# Fitting a minibinder to a Deinococcus VapC toxin

How does a small protein grip a surface where greasy side chains are interleaved with charges and exposed backbone? That was the problem posed by this site on a type II toxin-antitoxin VapC family toxin from Deinococcus. Covering nonpolar patches is favorable, but polar groups stripped of water need new partners.

Target: MSNLVIVDSDVWSEGFRKVQGEPTPHLLMLRQLVTEGRVQMLGCIRQEVLQGLKSAATFERIRDQLQAFPDVALTERDYERAAKFFNLCRSKGIQGSSTDFLICASSVSYGLPVLTKDKDFDLYAQHLPLQLVKV

Starting binder: MSEKEKKKIIKGLEYPLAKEKGFKEASFHADSKRNQVIIMFMRGNYIFIKPIKFKNKKEFKEKLKEQLKIGEKGLKELEQ

Backbone model:
Amino acid sequence: MSNLVIVDSDVWSEGFRKVQGEPTPHLLMLRQLVTEGRVQMLGCIRQEVLQGLKSAATFERIRDQLQAFPDVALTERDYERAAKFFNLCRSKGIQGSSTDFLICASSVSYGLPVLTKDKDFDLYAQHLPLQLVKV
Amino acid sequence: MSEKEKKKIIKGLEYPLAKEKGFKEASFHADSKRNQVIIMFMRGNYIFIKPIKFKNKKEFKEKLKEQLKIGEKGLKELEQ
């Protein structure tokens, strides 16, 4: 059990897609986590970061950077848990993507908090045993 | 090569070379599990991260220079 943190795709994208402006507290936290070796990557987050990129050159440049952070494997039970979380949240009127609930399931399975800019995770945390990084 | 020796090589080279390419900050983390160093270069919001394996100072410098050229291109593209 470690002090690792799962970092959602929207935080990664802030760091890869612009130079101008003030870094959000989320990006500052990501920078600290990278320096401390505390980042845990997930396959679904890796996919989400890369699938939004417009060119092959940009894809390769960012893919190469993400090679610093190995994924953890998900088991059959993790996917079933993600489905359970999806259904539970839907029963409460809360909609989310399949990727969101894979992140929630992974967070719960590994006991790791999630760093995200997506306010929907605040809603998920009302019904799931999800820990969120406070920035 | 020991982790202490790797850190000494990195600190002697990373900051001056990164500054030449327009980055304002740099940091690193020694990843002993994979026998590599994860180096991060930063300017404003932009981050550029590379795992680097090296056996000596010359190899590190060569790899670092190559990666900084790539990072510089990314930085310049985004500043436009």

Every structure and outcome here came from computation, with no affinity measured. The binder laid three strands across the target's helices and its R17–P23 loop, with a helix alongside. Each mutant was compared with the parent, the best design at that point.

## E25I and R34P

Binder E25 formed a salt bridge with target R31, and binder R34 leaned on target P70. Should both mutations be made, the prediction was that recognition would deteriorate sharply. Neither new residue held a contact, and binder S27 lost its hydrogen bond to target T35. Proline may have distorted the loop, though the mutations were not separated. The parent stayed.

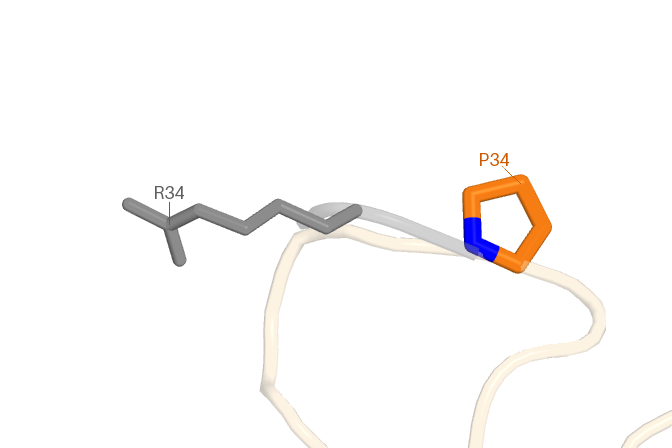
R34P, with the old binder overlaid on the new pose and no target residue near enough to draw; close-ups show old side chains gray, new ones orange and target residues blue. These views use one predicted model apiece and draw its polar contacts as dashes; only those that persist from model to model count as bonds in the text.

## F48H and L75V

Binder F48 rested against target Q65, and binder L75 against target V19. The pair was worth a look because it impaired predicted binding. Both contacts survived, but binder I47 left target R31. A more polar ring and a shorter side chain probably covered the surface less well, and neither was kept.

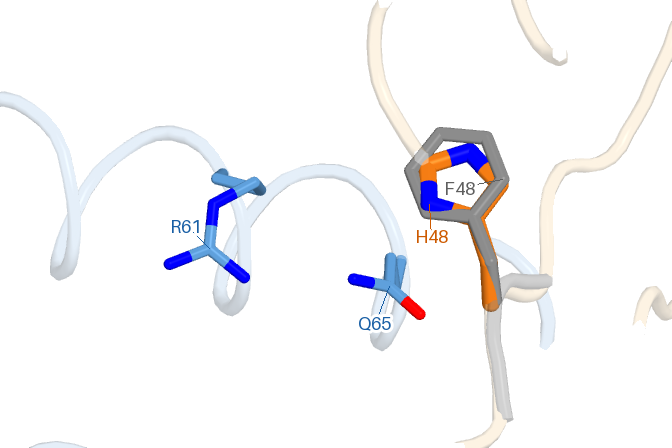
F48H beside target R61 and Q65.

## K50M and E79Q

Binder K50 grazed target D64, while binder E79 lay against target V19. Per the run, these mutations appeared to boost predicted binding. M50 made no lasting contact and Q79 stayed on V19. A neutral amide may suit that valine better than a carboxylate, but the contacts did not explain the gain. This mutant became the parent.

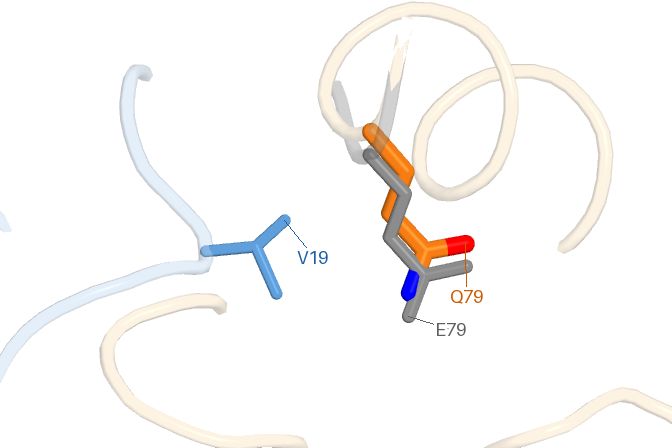
E79Q beside target V19.

## M40Q and Y46F

Binder M40 covered target R31 and V34; binder Y46 touched target F16 and V19 and shared a backbone hydrogen bond with K18. Given these mutations, modelled binding dropped. Those contacts persisted, and Q40 added hydrogen bonds to target T35 and the R31 backbone, while binder E77 lost its salt bridge to target R61. The new bonds may merely have repaid the cost of desolvating an amide. The parent stood.

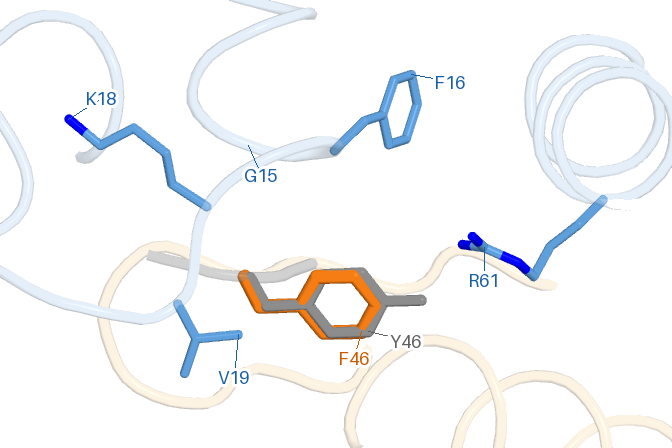
Y46F with target G15, F16, K18, V19 and R61.

## R43N and I70L

Binder R43 touched target V19, and binder I70 sat against target R61. With both replaced, recognition was expected to deteriorate. Each new side chain only brushed its partner, suggesting that reach and shape mattered, even between isomers such as isoleucine and leucine. Neither was retained.

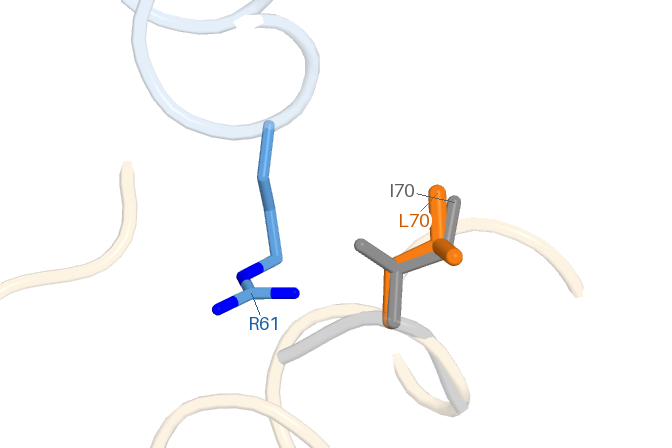
I70L beside target R61.

## E25L and F48W

Binder E25 paired with target R31, and binder F48 now spanned target R61 and Q65. This mutant merited a look because it severely impaired computed binding. L25 found no partner, while W48 kept both neighbors. Binder N45 traded its hydrogen bonds to the target V19 and Q20 backbone for others to G21 and R31, so the larger ring may have shifted the nearby loop. The parent remained.

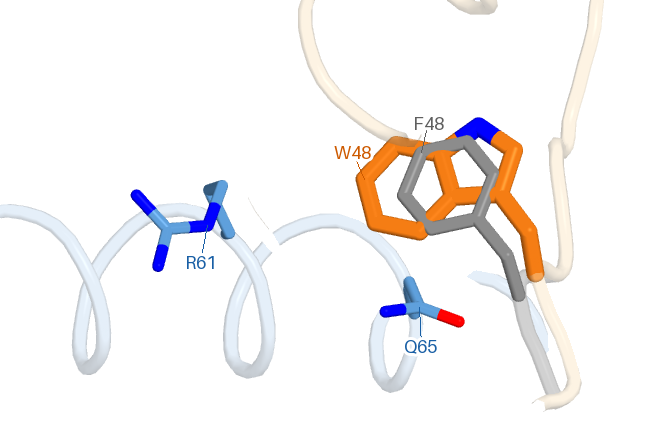
W48 in place of F48, with target R61 and Q65.

## N45Q and Q79R

Binder N45 touched target K18 and L27 and hydrogen-bonded to the backbone of V19 and Q20; binder Q79 touched target V19. In the models, these mutations appeared to compromise binding badly. Q45 bonded instead to the target E14 and G21 backbone, R79 lost contact, and binder Y46 lost its backbone bond to target K18. One extra methylene plausibly upset the loop pairing, although R79 could share the blame. Both were discarded.

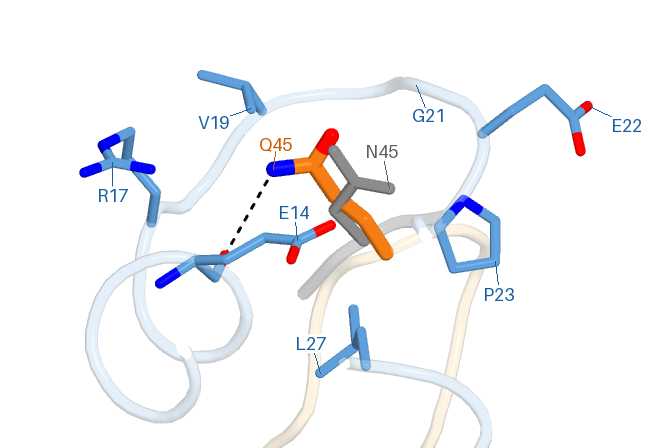
N45Q among target E14, R17, V19, G21, E22, P23 and L27.

## E25Y and P51A

Binder E25 again started from its salt bridge with target R31, and binder P51 rested on target A68. Predicted binding, given both mutations, stayed about level. Y25 made no persistent contact, and A51 still reached A68. The salt bridge therefore looked dispensable, at least in this combination. The parent was unchanged.

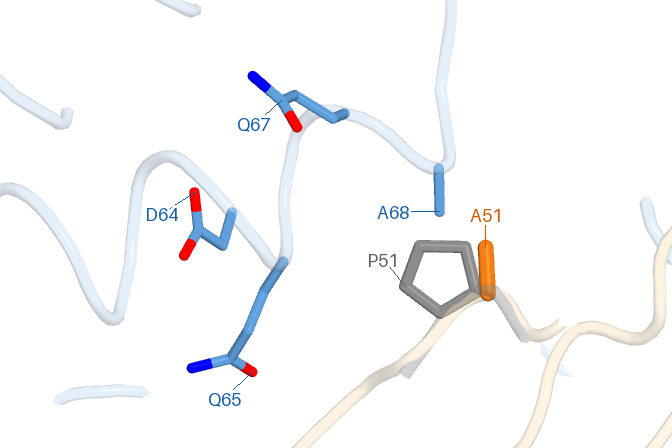
P51A with target D64, Q65, Q67 and A68.

## E25F and I38V

Besides binder E25, the partner of target R31, this mutant altered binder I38, which lay on target A68. Should both be replaced, the models said, recognition would deteriorate. F25 had no partner and V38 kept A68, but binder Y46 lost target V19 and binder I47 lost target F16. The smaller valine may have changed how the sheet sat. Neither mutation was kept.

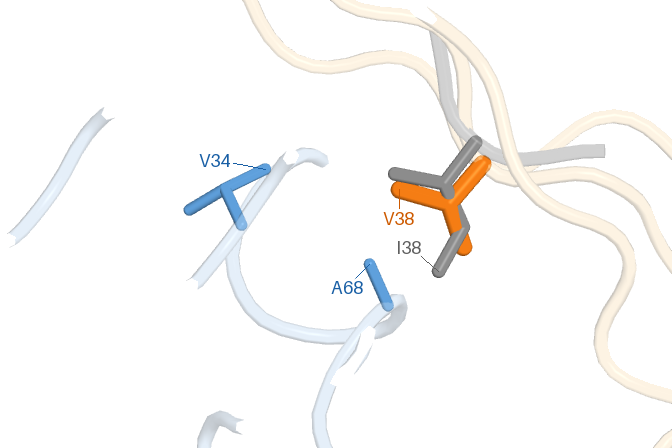
I38V with target V34 and A68.

## F28M and F48M

Binder F28 only skimmed target T35, whereas binder F48 contacted target R61 and Q65. The two methionines were worth examining because they impaired predicted binding. M28 remained peripheral, and M48 held Q65 but lost R61. A flat ring probably spanned those long side chains better than a flexible thioether did. The parent stayed.

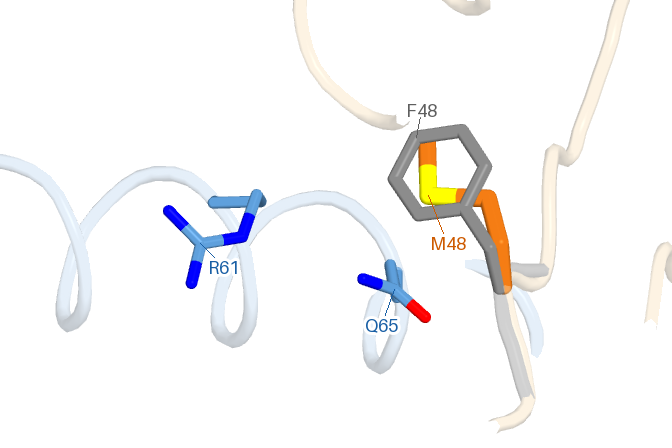
F48M beside target R61 and Q65.

## I10V and Q36R

Binder I10 had no stable contact with the target, and binder Q36 just reached target A68. Per the calculations, this pair appeared to boost binding. V10 stayed off the interface, while R36 lay against target A68 and hydrogen-bonded to the backbone of Q67 and A68. Binder H29 also gained a bond to the target V34 backbone. Arginine suits the carbonyls exposed at a helix end, making it the likelier contributor, though it was not tested alone. This became the parent.

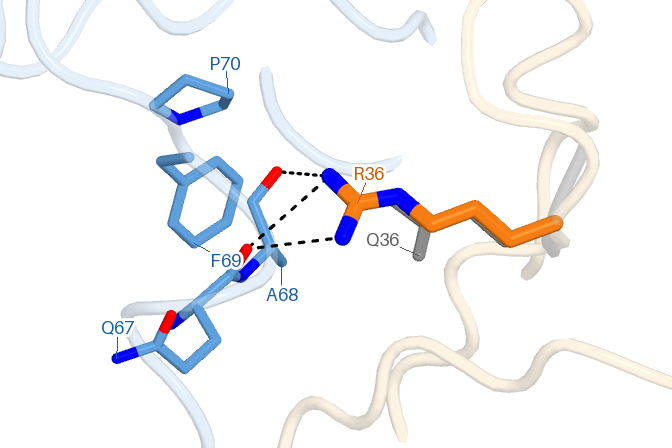
Q36R with target Q67, A68, F69 and P70.

## M40Q and G74A

Binder M40 lay over target R31 and V34, and binder G74 was at the fringe of target R61. With these mutations, computed binding stayed roughly level. Q40 again bonded to target T35 and the R31 backbone. Target R61 gained contact with binder A74 and a hydrogen bond from binder Y46, but lost its salt bridge to binder E77. Gains and losses may have cancelled, and the parent stood.

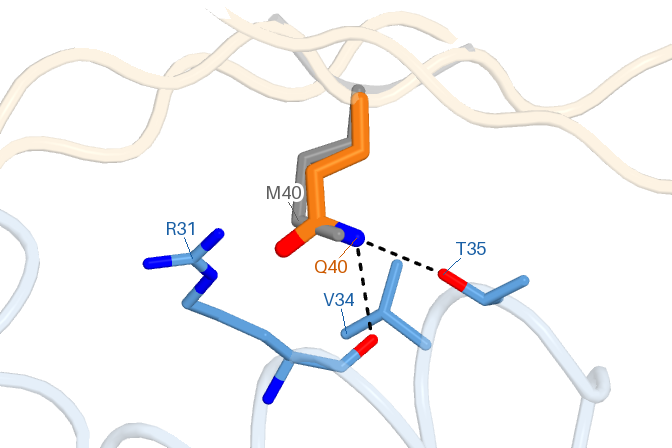
M40Q with target R31, V34 and T35.

## H29L and R36L

Binder H29 hydrogen-bonded to the target backbone at V34 and T35, as binder R36 did at Q67 and A68. With leucine at both positions, recognition was predicted to deteriorate. L29 only grazed target V34–G37, and L36 disengaged. Leucine cannot donate a side-chain hydrogen bond, which probably made it a poor match for either helix end. Both were dropped.

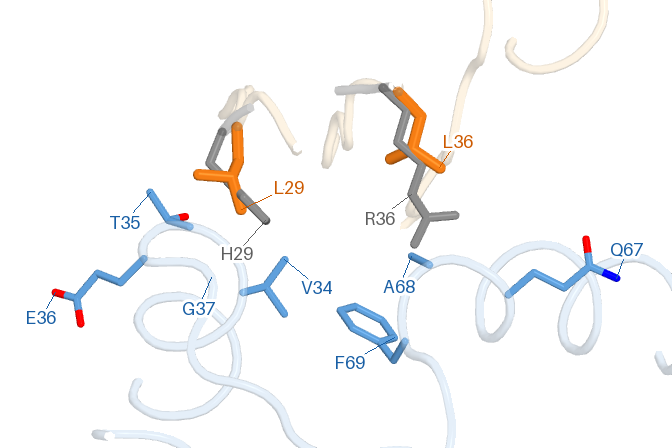
H29L and R36L with target V34–G37 and Q67–F69.

## F28W and I70F

Binder F28 brushed target T35, and binder I70 pressed against target R61. The larger side chains were worth a look because they hardly moved predicted binding. W28 stayed marginal and F70 kept R61. Unlike leucine, phenylalanine maintained that contact, but the added bulk seemed to buy nothing. The parent remained.

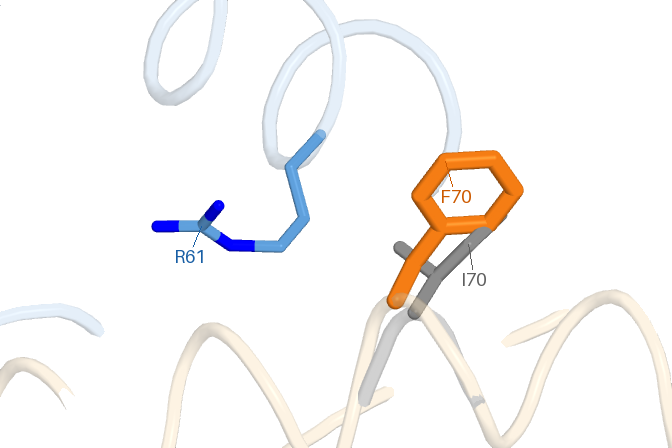
I70F beside target R61.

## F48W and I49A

Binder F48 bridged target R61 and Q65. Binder I49 touched target V34 and F69, with a hydrogen bond from its backbone to Q65. The run's predictions suggested that these mutations compromised binding. W48 lost R61, while A49 kept F69 and the hydrogen bond but lost V34. Alanine probably underfilled that nonpolar patch, and tryptophan may have fitted poorly too. Neither was carried forward.

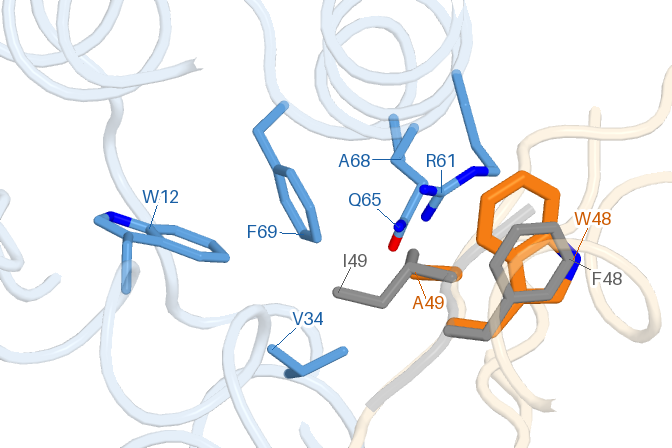
I49A and F48W with target W12, V34, R61, Q65, A68 and F69.

## Y46F and E77M

Binder Y46 lay along target F16, K18 and V19, and binder E77 paired with target R61. Modelled binding, given both mutations, stayed about level. F46 preserved the tyrosine's contacts, while M77 only skimmed target T58 and R61. Neither the hydroxyl nor the salt bridge seemed essential, so the earlier drop with M40Q and Y46F had no simple cause. The parent stayed.

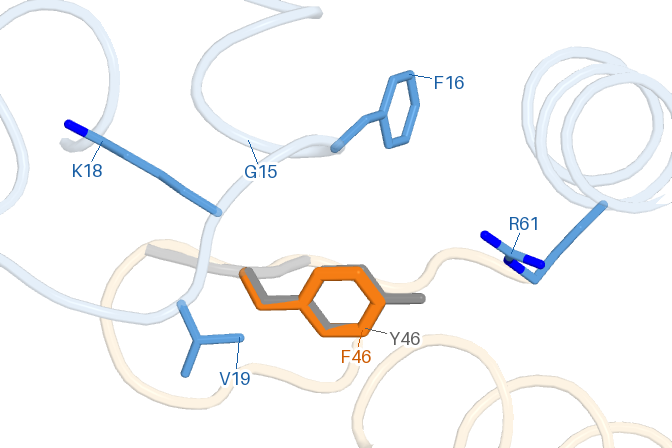
Y46F amid target G15, F16, K18, V19 and R61.

## M40R and Q79R

Binder M40 contacted target R31 and V34, and binder Q79 contacted target V19. Should both become arginine, recognition was expected to deteriorate sharply. R40 kept its neighbors and bonded to target T35, but R79 again lost V19, and binder Y46 left target F16. Repulsion was plausible, with R40 beside target R31 and position 79 near the loop carrying target R17 and K18. Neither was kept.

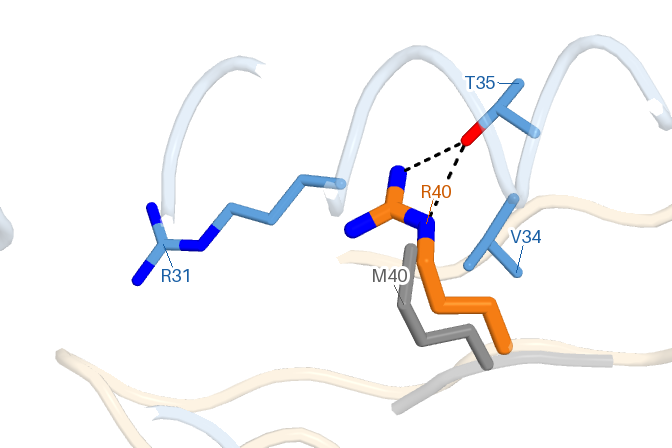
M40R with target R31, V34 and T35.

## R36H and I47A

Binder R36 bonded to the target Q67 and A68 backbone. Binder I47 nestled against target G15, F16 and R31, with a backbone hydrogen bond to G15. This pair deserved a look because it greatly impaired predicted binding. H36 lost contact, and A47 retained only the backbone bond. Histidine was probably too short and alanine probably left a cavity, so two anchors were lost together. The parent stood.

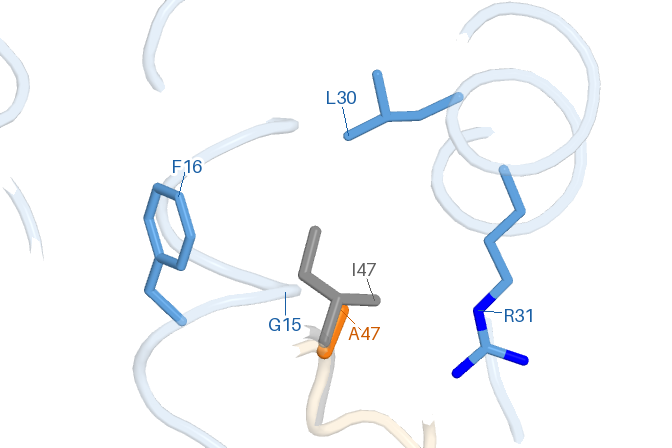
I47A with target G15, F16, L30 and R31.

## R36Q and P51H

Binder R36 capped the target backbone at Q67 and A68, and binder P51 touched those same residues. Per the models, these mutations appeared to compromise binding. H51 kept both contacts, but Q36 made neither hydrogen bond and only grazed A68. Losing arginine was the likelier cause, as every mutant that removed it had fared worse, although each carried another mutation. The parent was retained.

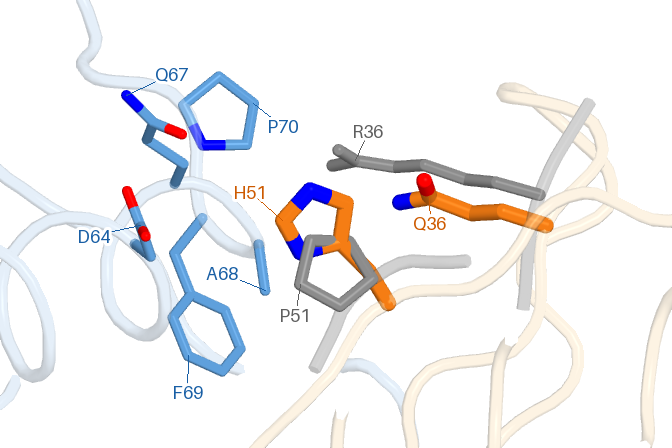
P51H and R36Q with target D64, Q67, A68, F69 and P70.

## What this target wants from a binder

The best design carried I10V, Q36R, K50M and E79Q. It was predicted to bind better than the starting binder, and its interface was modelled with confidence.

Final binder: MSEKEKKKIVKGLEYPLAKEKGFKEASFHADSKRNRVIIMFMRGNYIFIMPIKFKNKKEFKEKLKEQLKIGEKGLKELQQ

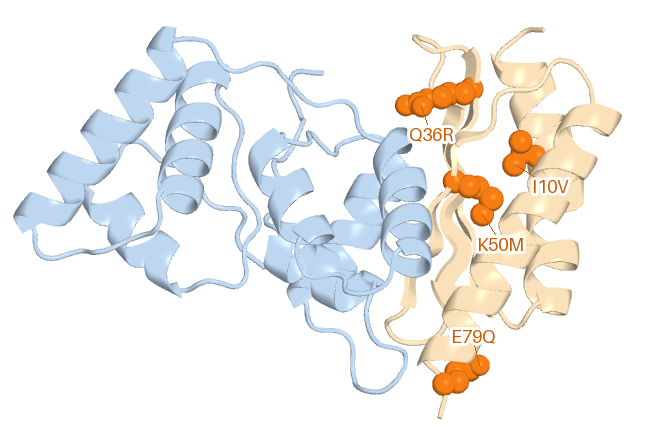
The final complex, with the target pale blue, the binder pale orange and side chains that differ from the start as orange spheres.

The predictions favored a nonpolar center on the binder's sheet: I47 against target G15, F16 and R31, I49 against target V34 and F69, and F48 across target R61 and Q65. Binder I38, M40 and M42 extended this surface over target A68, V34 and R31.

Around it, they favored hydrogen bonds to the target's backbone, from binder R36 and H29 at helix ends and from binder N45 and Y46 along the loop. Position 46 accepted tyrosine or phenylalanine, and neutral Q79 suited the neighborhood of target V19. Salt bridges from binder E25 and E77 looked optional, and the first was absent from the final model.

Because mutations came in pairs, the warnings are inferences too. The predictions argued against shrinking binder I47 or I49, replacing F48, lengthening N45, removing the donors at 29 and 36, or putting arginine at 40 or 79.